Q: The target is a VOC family protein from a bacterium, and the binder is an antibody Fv with a heavy chain (HC) and a light chain (LC). How does the starting design sit on it?
Target sequence: MGAPVEWFDIMGKDGEQLKKFYSSLFGWKINSDNPMNYGVTDTDSGRGIGGGIATDEQGQPSVTIYITVKDINAKLKEIKTSGGSVLIERTVIPEMVTFAIFSDPDGNKIGLVEETECHDG
Starting binder: VH: QVQLVQSGSELKKPGASVKVSCKASGYTFTYMIINWVRQAPGQGLEWMGWISFHNGKTTYAQGFTGRFVFSLDTSVSTAYLQISSLKAEDTAVYYCAREIFAPFLSFYSSRGFNVWGQGTTVTVSS VL: DIQMTQSPSTLSASVGDRVTITCRASQSVGSYLAWYQQKPGKAPKLLIYKADKLESGVPSRFSGSGSGTEFTLTISSLQPDDFATYYCQQNWEFPYTFGQGTKLEIK

Predicted starting complex, target first:
Amino acid sequence: MGAPVEWFDIMGKDGEQLKKFYSSLFGWKINSDNPMNYGVTDTDSGRGIGGGIATDEQGQPSVTIYITVKDINAKLKEIKTSGGSVLIERTVIPEMVTFAIFSDPDGNKIGLVEETECHDG
Amino acid sequence: QVQLVQSGSELKKPGASVKVSCKASGYTFTYMIINWVRQAPGQGLEWMGWISFHNGKTTYAQGFTGRFVFSLDTSVSTAYLQISSLKAEDTAVYYCAREIFAPFLSFYSSRGFNVWGQGTTVTVSS
Amino acid sequence: DIQMTQSPSTLSASVGDRVTITCRASQSVGSYLAWYQQKPGKAPKLLIYKADKLESGVPSRFSGSGSGTEFTLTISSLQPDDFATYYCQQNWEFPYTFGQGTKLEIK
């Protein structure tokens, strides 16, 4: 059974310019009403996934996806034996999310999110 | 587990001031945001605004930009709501509620307010 | 400001009933909608976030659905502990706004 992708991040050196780019070309409503000025969108299509658009503090452009898995540590072990590497170990933010970041064999940075036990969606 | 404990109920006269405290205990998180919510007697919930523990930034809903002031003391993990020049219409229960926002965790920024203080009743009467 | 309108305002039901409460937004909020339960004298408690995600520790008889402007909270088999007032809230755009509430009473 496959693990779903449930979020994306588009980051770059000028997050405000990126927000304008995607909103004008693809009709995304992007909401940045938060302390970090992180632009949030559900892409306004009624399907697909939502994502974020913001400035990377170090100016690095990237597109990252987040894959939801049941057990991050088990998956990270499989990733390491399959040619990937761990960039951020399993990190628990209580009552919010458990996540990790890995690098695939070609150096793409990909996120993992651990499925919550009480999810009834 | 994070808990929010608020100061006790207050009885005040019109024109006085009140300062409600909201102390976070348990796990502390850099991106913690405290939202303030008002509930007048017999009424629904009304969002007043928020304050960020990360950088002290505040946002006030329209209608709460004058006599209502949010502040922090990060050394004791406590947020404050100060209401000056109290009016009878300020009689309400005031709640603090935690929200967490981090850039790469923004898909959980819509998590709502998952931890609430017990509420502080402010009664303003002659 | 995005107005949130709940229906019904009051609902009478019996233990074991299936209960549905609706929430309508004056403009699209995508999936950025939460449901709260509040009992007299108590703080609100988060039940559902992001329209359909169940908060940790909330019984599975609670479920949420909808997107855009129309949302539904469902209790599949009402229990005695479920008699309370329910609020929806959009958290898409400032100011965050709550519905006026739905009081669920025992029949």
């Amino acid at each position: 059974m496959g693990a779903p992708v449930e979020w994306f991040d588009i980051m770059g050196k000028d997050g405000e310019q990126l927000k304008k780019f995607y909103s004008s070309l693809f009709g995304w409503k992007i909401n940045s009403d938060n302390p970090m000025n992180y632009g949030v969108t559900d892409t306004d299509s009624g399907r697909g996934i939502g994502g974020g658009i913001a400035t990377d503090e170090q100016g690095q452009p990237s597109v990252t996806i987040y894959i939801t898995v049941k057990d991050i540590n088990a998956k990270l072990k499989e990733i390491k034996t399959s040619g990937g590497s761990v960039l951020i170990e399993r990190t628990v933010i209580p009552e919010m999310v458990t996540f990790a970041i890995f690098s695939d064999p070609d150096g793409n940075k990909i996120g993992l999110v651990e499925e919550t036990e009480c999810h009834d969606g | 587990q994070v808990q929010l404990v608020q100061s006790g109920s207050e009885l005040k006269k019109p024109g006085a001031s009140v300062k409600v405290s909201c102390k976070a205990s348990g796990y502390t998180f850099t991106y913690m945001i405290i939202n303030w919510v008002r509930q007048a007697p017999g009424q629904g919930l009304e969002w007043m605004g928020w304050i960020s523990f990360h950088n002290g930034k505040t946002t006030y809903a329209q209608g709460f930009t004058g006599r209502f002031v949010f502040s922090l003391d990060t050394s004791v993990s406590t947020a404050y709501l100060q209401i000056s020049s109290l009016k009878a219409e300020d009689t309400a229960v005031y709640y603090c509620a935690r929200e967490i926002f981090a850039p790469f965790l923004s898909f959980y920024s819509s998590r709502g307010f998952n931890v609430w203080g017990q509420g502080t009743t402010v009664t303003v009467s002659s | 400001d995005i107005q949130m309108t709940q229906s019904p305002s009051t609902l009478s039901a019996s233990v074991g009933d299936r209960v549905t409460i609706t929430c309508r937004a004056s403009q699209s909020v995508g999936s950025y909608l939460a449901w709260y339960q509040q009992k007299p004298g108590k703080a609100p408690k988060l039940l559902i976030y992001k329209a359909d995600k169940l908060e940790s520790g909330v019984p599975s008889r609670f479920s949420g659905s909808g997107s855009g402007t129309e949302f539904t909270l469902t209790i599949s088999s009402l229990q005695p502990d479920d008699f309370a007032t329910y609020y929806c809230q959009q958290n898409w755009e400032f100011p965050y706004t709550f519905g006026q509430g739905t009081k669920l009473e025992i029949k």

A: No trustworthy placement emerges for it, so its contacts can't be described. Residue numbers count straight along each chain, not by an antibody scheme. All structures and verdicts here are computed: each substitution's effect is read from how a model predicts the interface, not from an experiment.

Q: The first step makes four substitutions: HC E99W and F104S in CDR-H3, LC G30F in CDR-L1 and LC F94V in CDR-L3. Tighter, looser or the same?

A: Tighter, by prediction, and all four are carried forward. A readable pose appears. HC Ser104 hydrogen-bonds to target Asp9, and its backbone bonds to Tyr38. LC Phe30 lies against Lys29, Asp42 and Asp44, LC Val94 rests on Asp33, and HC Trp99 only grazes Asp33. Small, polar serine plausibly suits the spot beside charged Asp9, but the four changes can't be separated.

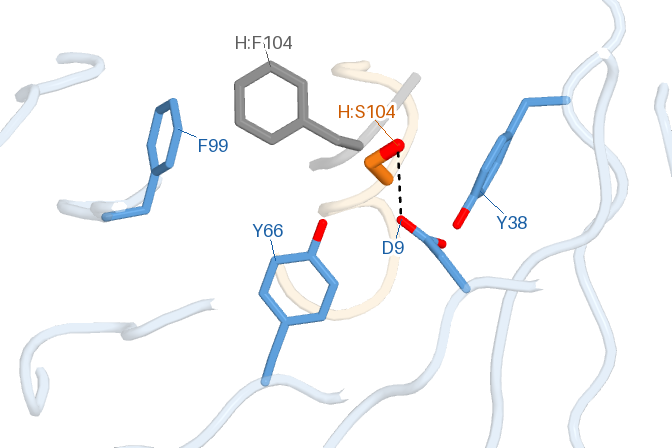
HC F104S, with the old side chain in gray, the new one in orange and target residues Asp9, Tyr38, Tyr66 and Phe99 in blue. In every panel, a dashed line is a polar contact in that particular model; the discussion ignores those that don't recur across predictions.

Q: Next come HC S104H and L105R in CDR-H3, LC F30Y in CDR-L1 and LC Y96R in CDR-L3. Is this variant worth pursuing for binding?

A: Yes, it is predicted to bind better, and it becomes the best design so far. HC His104 keeps the bond to Asp9 and adds packing on Asp9, Met11 and Tyr38. HC Arg105 still covers Tyr66, Val97 and Phe99, as Leu105 did, and adds a hydrogen bond to Tyr66. LC Tyr30 now touches only Lys29. LC Arg96 keeps Tyr96's bond to the backbone of Asp33, where a positive charge probably suits the acidic neighborhood. Which substitution helps most is unresolved.

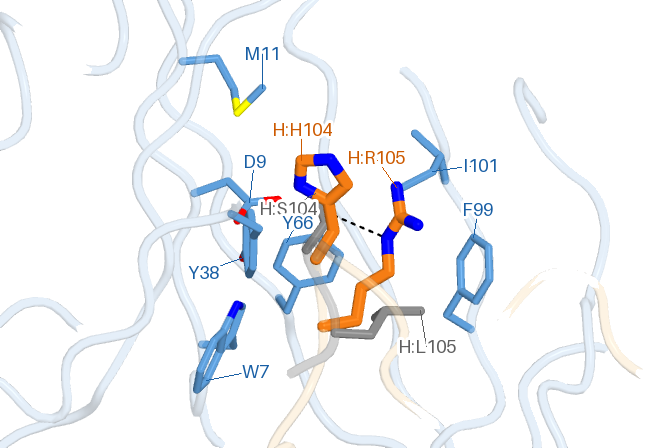
HC L105R and S104H near target residues Trp7, Asp9, Met11, Tyr38, Tyr66, Phe99 and Ile101.

Q: Now HC Y27M and Y31T in CDR-H1, with HC P103Y and Y108I in CDR-H3. Stronger or weaker binder?

A: Much weaker, according to the model, so the best design so far stays. Before the change, HC Tyr27 packs on Pro94, Tyr31 on Ile93, and Pro103 on Met36 and Tyr38, while Tyr108 just brushes Met96. Afterward no reliable pose remains, so there are no new contacts to compare. Losing three aromatic side chains may contribute, though the set can't be untangled.

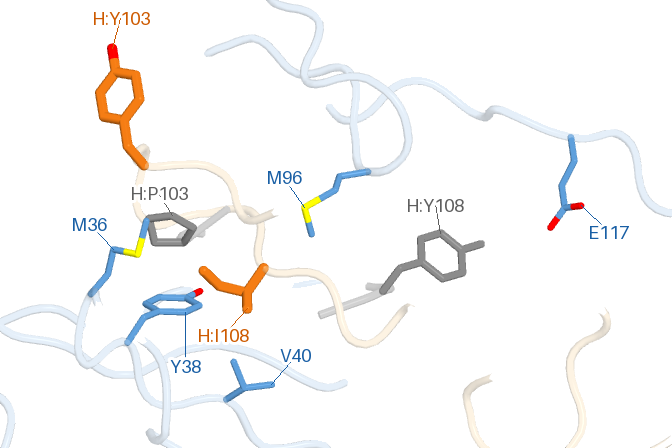
HC Y108I and P103Y, with the variant laid onto the earlier design's pose, near target residues Met36, Tyr38, Val40, Met96 and Glu117.

Q: Starting again from the best design so far, take HC Y31W in CDR-H1 and HC R98N, A102L and S106D in CDR-H3. How do they change binding?

A: They are expected to erode it, and none is kept. HC Arg98 forms a salt bridge with target Glu95; Asn98 makes no steady contact. Trp31 leaves Ile93 for Met36, Leu102 keeps Ile93 but gives up Met96, and Asp106, like Ser106, only skims the surface. HC Arg105 also loses Val97. Losing the charge pair is a likely cost, since asparagine carries no charge.

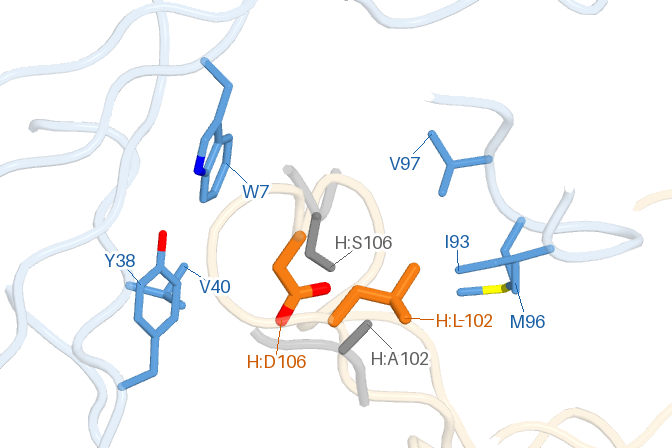
HC S106D and A102L near target residues Trp7, Tyr38, Val40, Ile93, Met96 and Val97.

Q: The next step combines HC H54E in CDR-H2 with HC H104S, R105L and Y108F in CDR-H3. What does it do to affinity?

A: Raises it, the prediction says, and all four go forward. HC Glu54 still packs on Met36, as His54 did. Ser104 keeps the bond to Asp9 but loses histidine's packing, and its backbone now bonds to Tyr66 instead of Tyr38. Leu105 keeps Tyr66, Val97 and Phe99 without arginine's hydrogen bond. Where Tyr108 only brushed Met96, Phe108 packs on Val97 and Val113, a greasy setting that plausibly favors a side chain without a hydroxyl. LC Tyr30, unchanged, gains packing on Asp42 and Asp44 and a bond to Asp44. The credit remains shared.

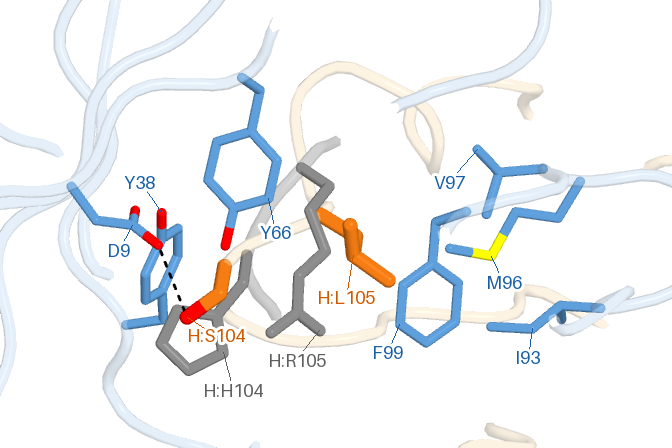
HC R105L and H104S near target residues Asp9, Tyr38, Tyr66, Ile93, Met96, Val97 and Phe99.

Q: A single substitution follows: HC I100L in CDR-H3. Tighter, looser or the same?

A: Tighter, as modelled, and here the credit is clear because nothing else changes. HC Ile100 packs on Met96; Leu100 packs on both Met96 and Glu95. The two side chains are equally greasy but branch differently, so shape is the likely reason. Leu105 loses Tyr66 and Phe108 loses Val97, yet the design still comes out ahead and becomes the best so far.

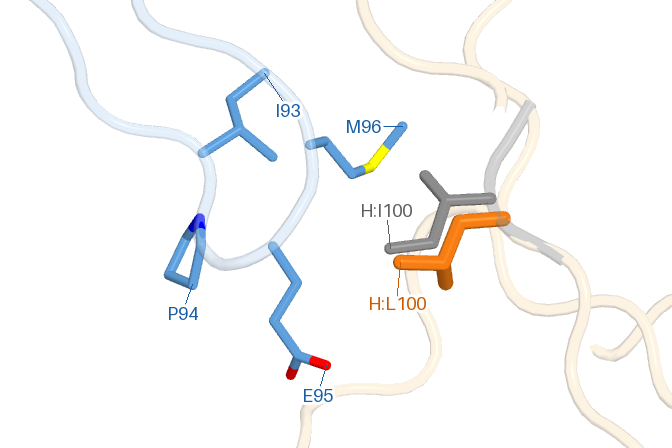
HC I100L near target residues Ile93, Pro94, Glu95 and Met96.

Q: Take HC N55T in CDR-H2 with HC F108P, S109E and R111M in CDR-H3. Worth pursuing for binding?

A: No, it is predicted to bind far worse, and the best design so far stands. HC Asn55 loses its hydrogen bond to the backbone of Pro35; Thr55 only grazes Pro35 and Met36. Phe108 had packed on Glu6, Trp7, Tyr66 and Val113, and Pro108 holds none of them. Glu109 drops serine's packing on Met96 and Val97, while residue 111 is marginal either way. LC Tyr30 also loses its bond to Asp44. Losing the large aromatic at 108 probably hurts, but it isn't tested alone.

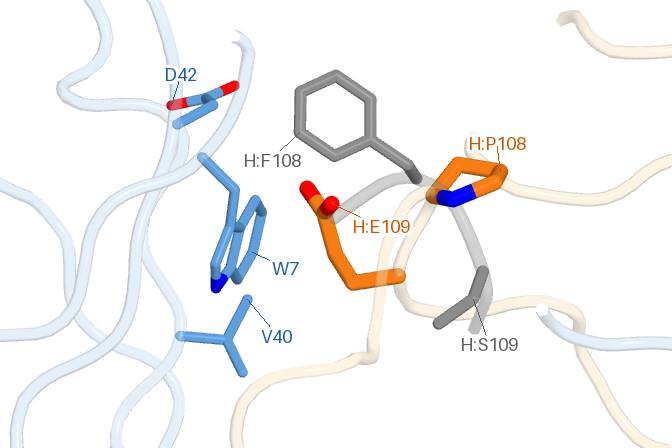
HC F108P and S109E, with the old binder laid onto the new pose, near target residues Trp7, Val40 and Asp42.

Q: Now HC S52N in CDR-H2, HC A102L and P103Y in CDR-H3, and LC Y32L in CDR-L1. Stronger or weaker?

A: Far weaker, by prediction, and nothing is adopted. In the best design so far, HC Ser52 packs on Pro35 and Pro103 on Met36 and Tyr38, while HC Ala102 and LC Tyr32 make only light contact. The variant gives no dependable pose. Three of the new side chains are larger than the old, so crowding is a reasonable suspicion, but no contacts exist to confirm it.

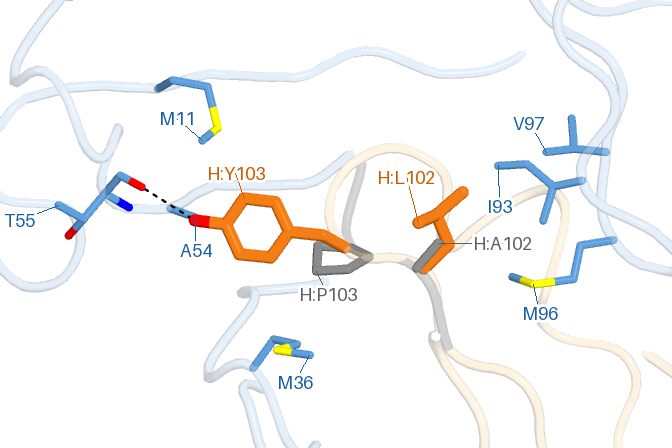
HC P103Y and A102L near target residues Met11, Met36, Ala54, Thr55, Ile93, Met96 and Val97.

Q: Next, HC E54V in CDR-H2, HC L100Y and S109T in CDR-H3, and LC Y30F in CDR-L1. How does binding change?

A: The model expects it to weaken, so the set is dropped. HC Val54 and Thr109 keep their predecessors' contacts, with Met36 and with Met96 and Val97. Tyr100 loses Glu95. LC Phe30 still packs on Asp42 and Asp44 and adds Lys29, but without a hydroxyl it can't keep the hydrogen bond to Asp44. Elsewhere, HC Arg98 loses its salt bridge with Glu95, and HC Tyr31 lets go of Ile93 and Met96. The damage can't be pinned on one change.

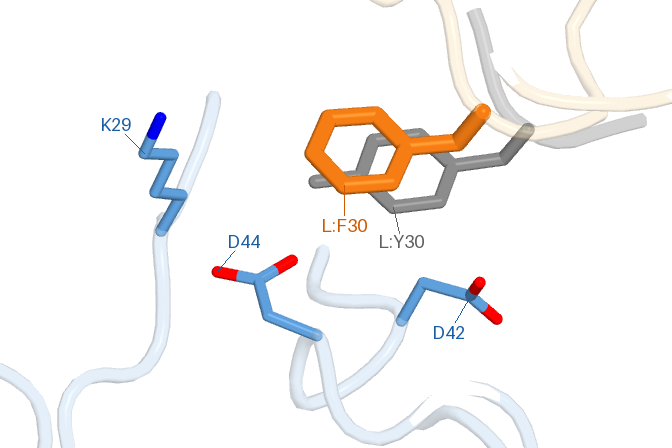
LC Y30F near target residues Lys29, Asp42 and Asp44.

Q: What do HC Y31F in CDR-H1, HC N55L in CDR-H2, HC R111F in CDR-H3 and LC Y32R in CDR-L1 do to affinity?

A: Together they are predicted to lower it sharply, and the best design so far is unchanged. HC Tyr31 had packed on Ile93 and Met96, and Asn55 had bonded to the backbone of Pro35; HC Arg111 and LC Tyr32 were peripheral. No credible pose survives. Leucine can't replace asparagine's side-chain hydrogen bond, which may be part of the cost.

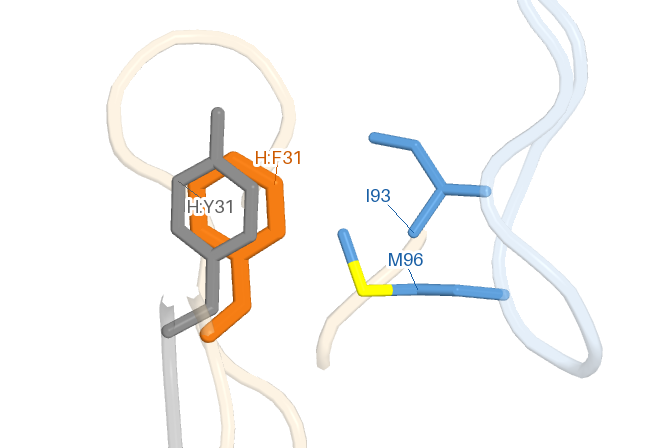
HC Y31F near target residues Ile93 and Met96.

Q: Consider HC P103Q, F108I and R111S in CDR-H3, with LC Y30R in CDR-L1. Tighter, looser or the same?

A: Looser, in the model's estimate, so none is kept. HC Gln103 holds Tyr38 but loses Met36. Ile108 packs on Val97 and Val113, giving up Glu6, Trp7 and Tyr66, and Ser111 loses arginine's light touch. LC Arg30 gains a salt bridge with Asp44 and packs on Lys29, but loses tyrosine's packing on Asp42 and Asp44. The new charge pair evidently doesn't rescue the set; the smaller, non-aromatic residue at 108 may be one cost.

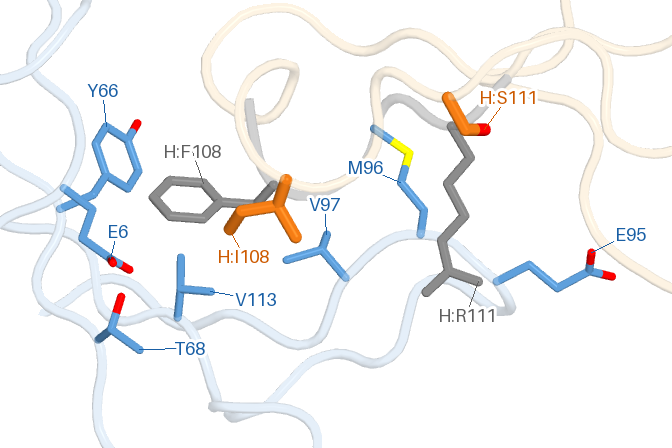
HC F108I and R111S near target residues Glu6, Tyr66, Thr68, Glu95, Met96, Val97 and Val113.

Q: Then HC F107L in CDR-H3, LC Y32F in CDR-L1, LC S56N in CDR-L2 and LC R96Y in CDR-L3. Worth pursuing?

A: No, binding is predicted to be far worse, and the best design so far holds. HC Phe107 had packed on Trp7 and LC Arg96 had bonded to the backbone of Asp33. LC Tyr32 was marginal and Ser56 touched nothing steadily. With no reliable pose afterward, the cause stays open, though removing a positive charge near Asp33 is a plausible part.

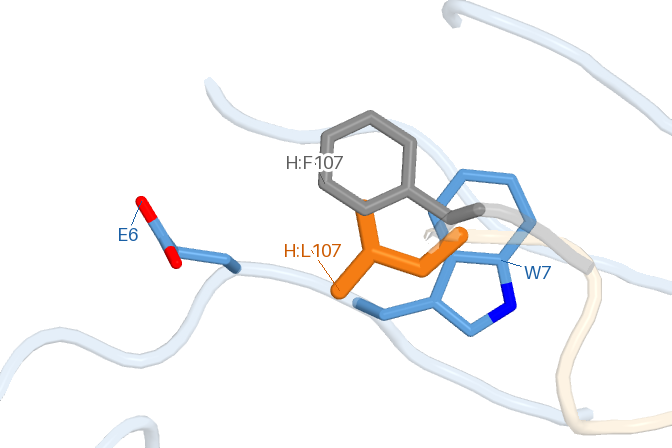
HC F107L near target residues Glu6 and Trp7.

Q: The next set is HC K57L in CDR-H2, HC A102V and S109A in CDR-H3, and LC V94T in CDR-L3. Stronger or weaker?

A: Much weaker, by prediction, and the set is discarded. HC Leu57 merely grazes Pro35, where Lys57 packed. Val102 actually gains packing on Ile93 and Met96, while Ala109 keeps Met96 but loses Val97. LC Thr94 retains its backbone bond to Asp33 and swaps valine's packing for a side-chain hydrogen bond. These modest shifts don't explain so large a drop.

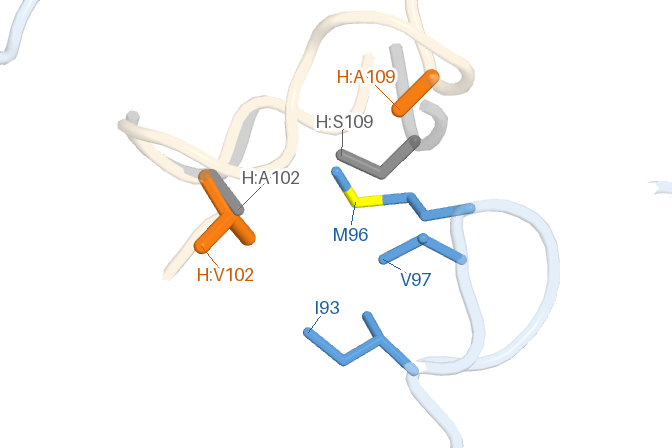
HC S109A and A102V near target residues Ile93, Met96 and Val97.

Q: Now four in CDR-H3: HC R98A, F108L, S109R and R111Y. How do they change binding?

A: They are expected to erode it badly, and the best design so far remains. Ala98 can't form arginine's salt bridge with Glu95. Leu108 keeps only Val113 of phenylalanine's four partners. Arg109 gains a bond to the backbone of Glu95 and keeps Met96, but loses Val97; Tyr111 grazes Val40. HC Phe107 picks up Tyr66 and Val113, apparently without making up the difference. The lost charge pair is a likely contributor, not a proven one.

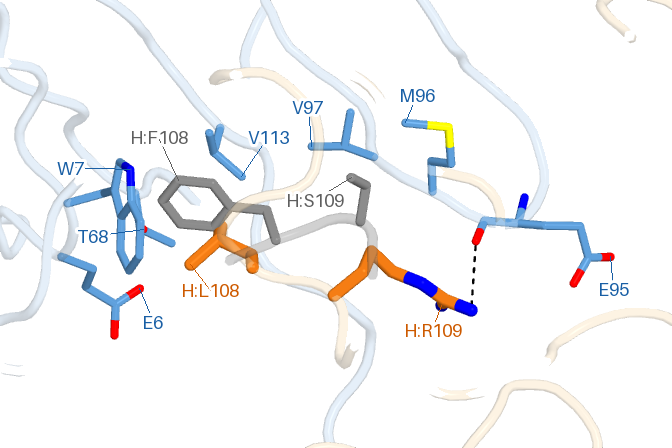
HC F108L and S109R near target residues Glu6, Trp7, Thr68, Glu95, Met96, Val97 and Val113.

Q: LC E55H in CDR-L2 is made alone. What does it do to affinity?

A: Nothing meaningful, the model suggests, and the best design so far is kept. Neither Glu55 nor His55 has a steady target contact, which fits the flat result. HC Arg111 gains a hydrogen bond to the backbone of Met96, with no visible benefit.

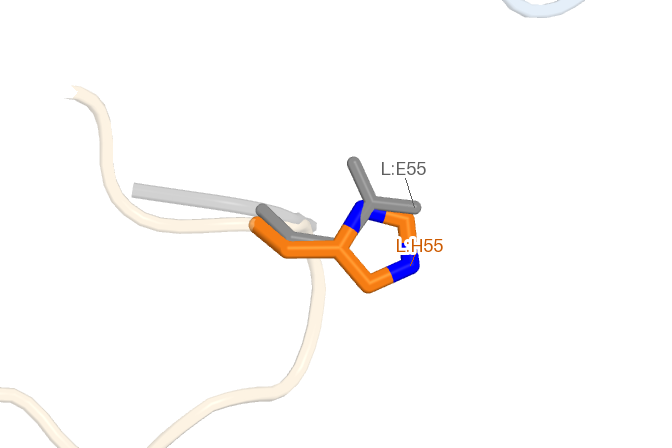
LC E55H, with no target residue close enough to be drawn.

Q: And HC R98S, S104R, L105S and F107I, all in CDR-H3? Tighter, looser or the same?

A: Far looser, as predicted, so nothing is carried forward. Arg104 forms a salt bridge with Asp9 and packs on Asp9, Met11, Tyr38 and Tyr66. Against that, Ser98 loses the salt bridge with Glu95, Ser105 trades packing on Val97 and Phe99 for light touches, and Ile107 leaves Trp7. HC Phe108 also loses Glu6 and Tyr66. Small, polar serine probably serves the greasy patch at 105 poorly, though the set hides each share.

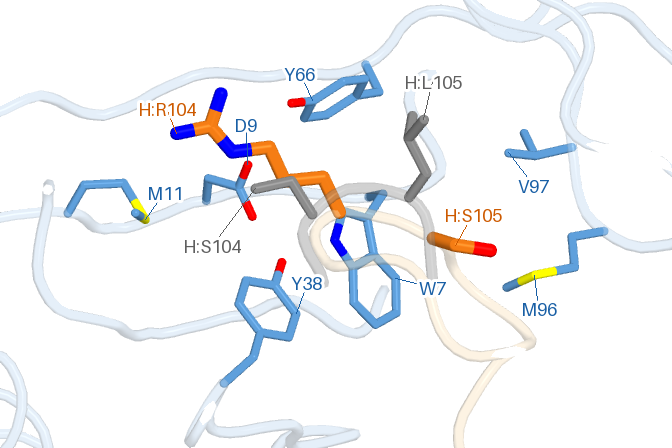
HC S104R and L105S near target residues Trp7, Asp9, Met11, Tyr38, Tyr66, Met96 and Val97.

Q: Which design finishes on top?

A: The one reached with HC I100L, predicted to be far stronger than the start, with a moderately confident interface. It differs from the start by HC H54E, E99W, I100L, F104S and Y108F, and LC G30Y, F94V and Y96R.
Final binder: VH: QVQLVQSGSELKKPGASVKVSCKASGYTFTYMIINWVRQAPGQGLEWMGWISFENGKTTYAQGFTGRFVFSLDTSVSTAYLQISSLKAEDTAVYYCARWLFAPSLSFFSSRGFNVWGQGTTVTVSS VL: DIQMTQSPSTLSASVGDRVTITCRASQSVYSYLAWYQQKPGKAPKLLIYKADKLESGVPSRFSGSGSGTEFTLTISSLQPDDFATYYCQQNWEVPRTFGQGTKLEIK

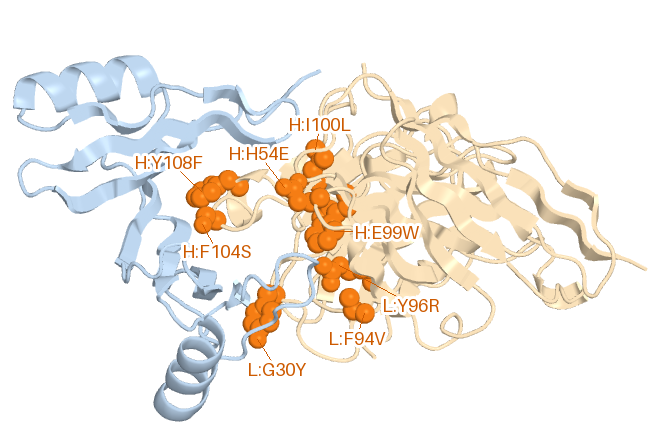
The whole final complex, with the target in pale blue, the binder in pale orange and the side chains that differ from the start as orange spheres.

Q: What does this target want from a binder?

A: The predictions favor a CDR-H3 that is mostly greasy, with a few well-placed polar groups. Leucine at HC 100, against Glu95 and Met96, has the clearest support because it was tested alone. Phenylalanine at HC 108 suits the patch of Trp7, Tyr66 and Val113; proline, isoleucine and leucine there all appear in losing sets. HC 105 favors leucine over serine, though arginine also featured in a gain. HC Arg98 pairs with Glu95, and every set that removes it does worse.

At HC 104, serine's bond to Asp9 is enough; histidine also worked, while arginine came in a losing set. HC Asn55 holds the backbone of Pro35, and its replacements fared badly. On the light chain, Tyr30 by Asp42 and Asp44 and Arg96 by Asp33 look best left alone.

It seems wise to avoid bulkier residues at HC 102, tyrosine or glutamine at HC 103, and changes to HC Ser109. Apart from leucine at HC 100, these lessons come from combined changes and remain tentative. LC 55 appears free to vary.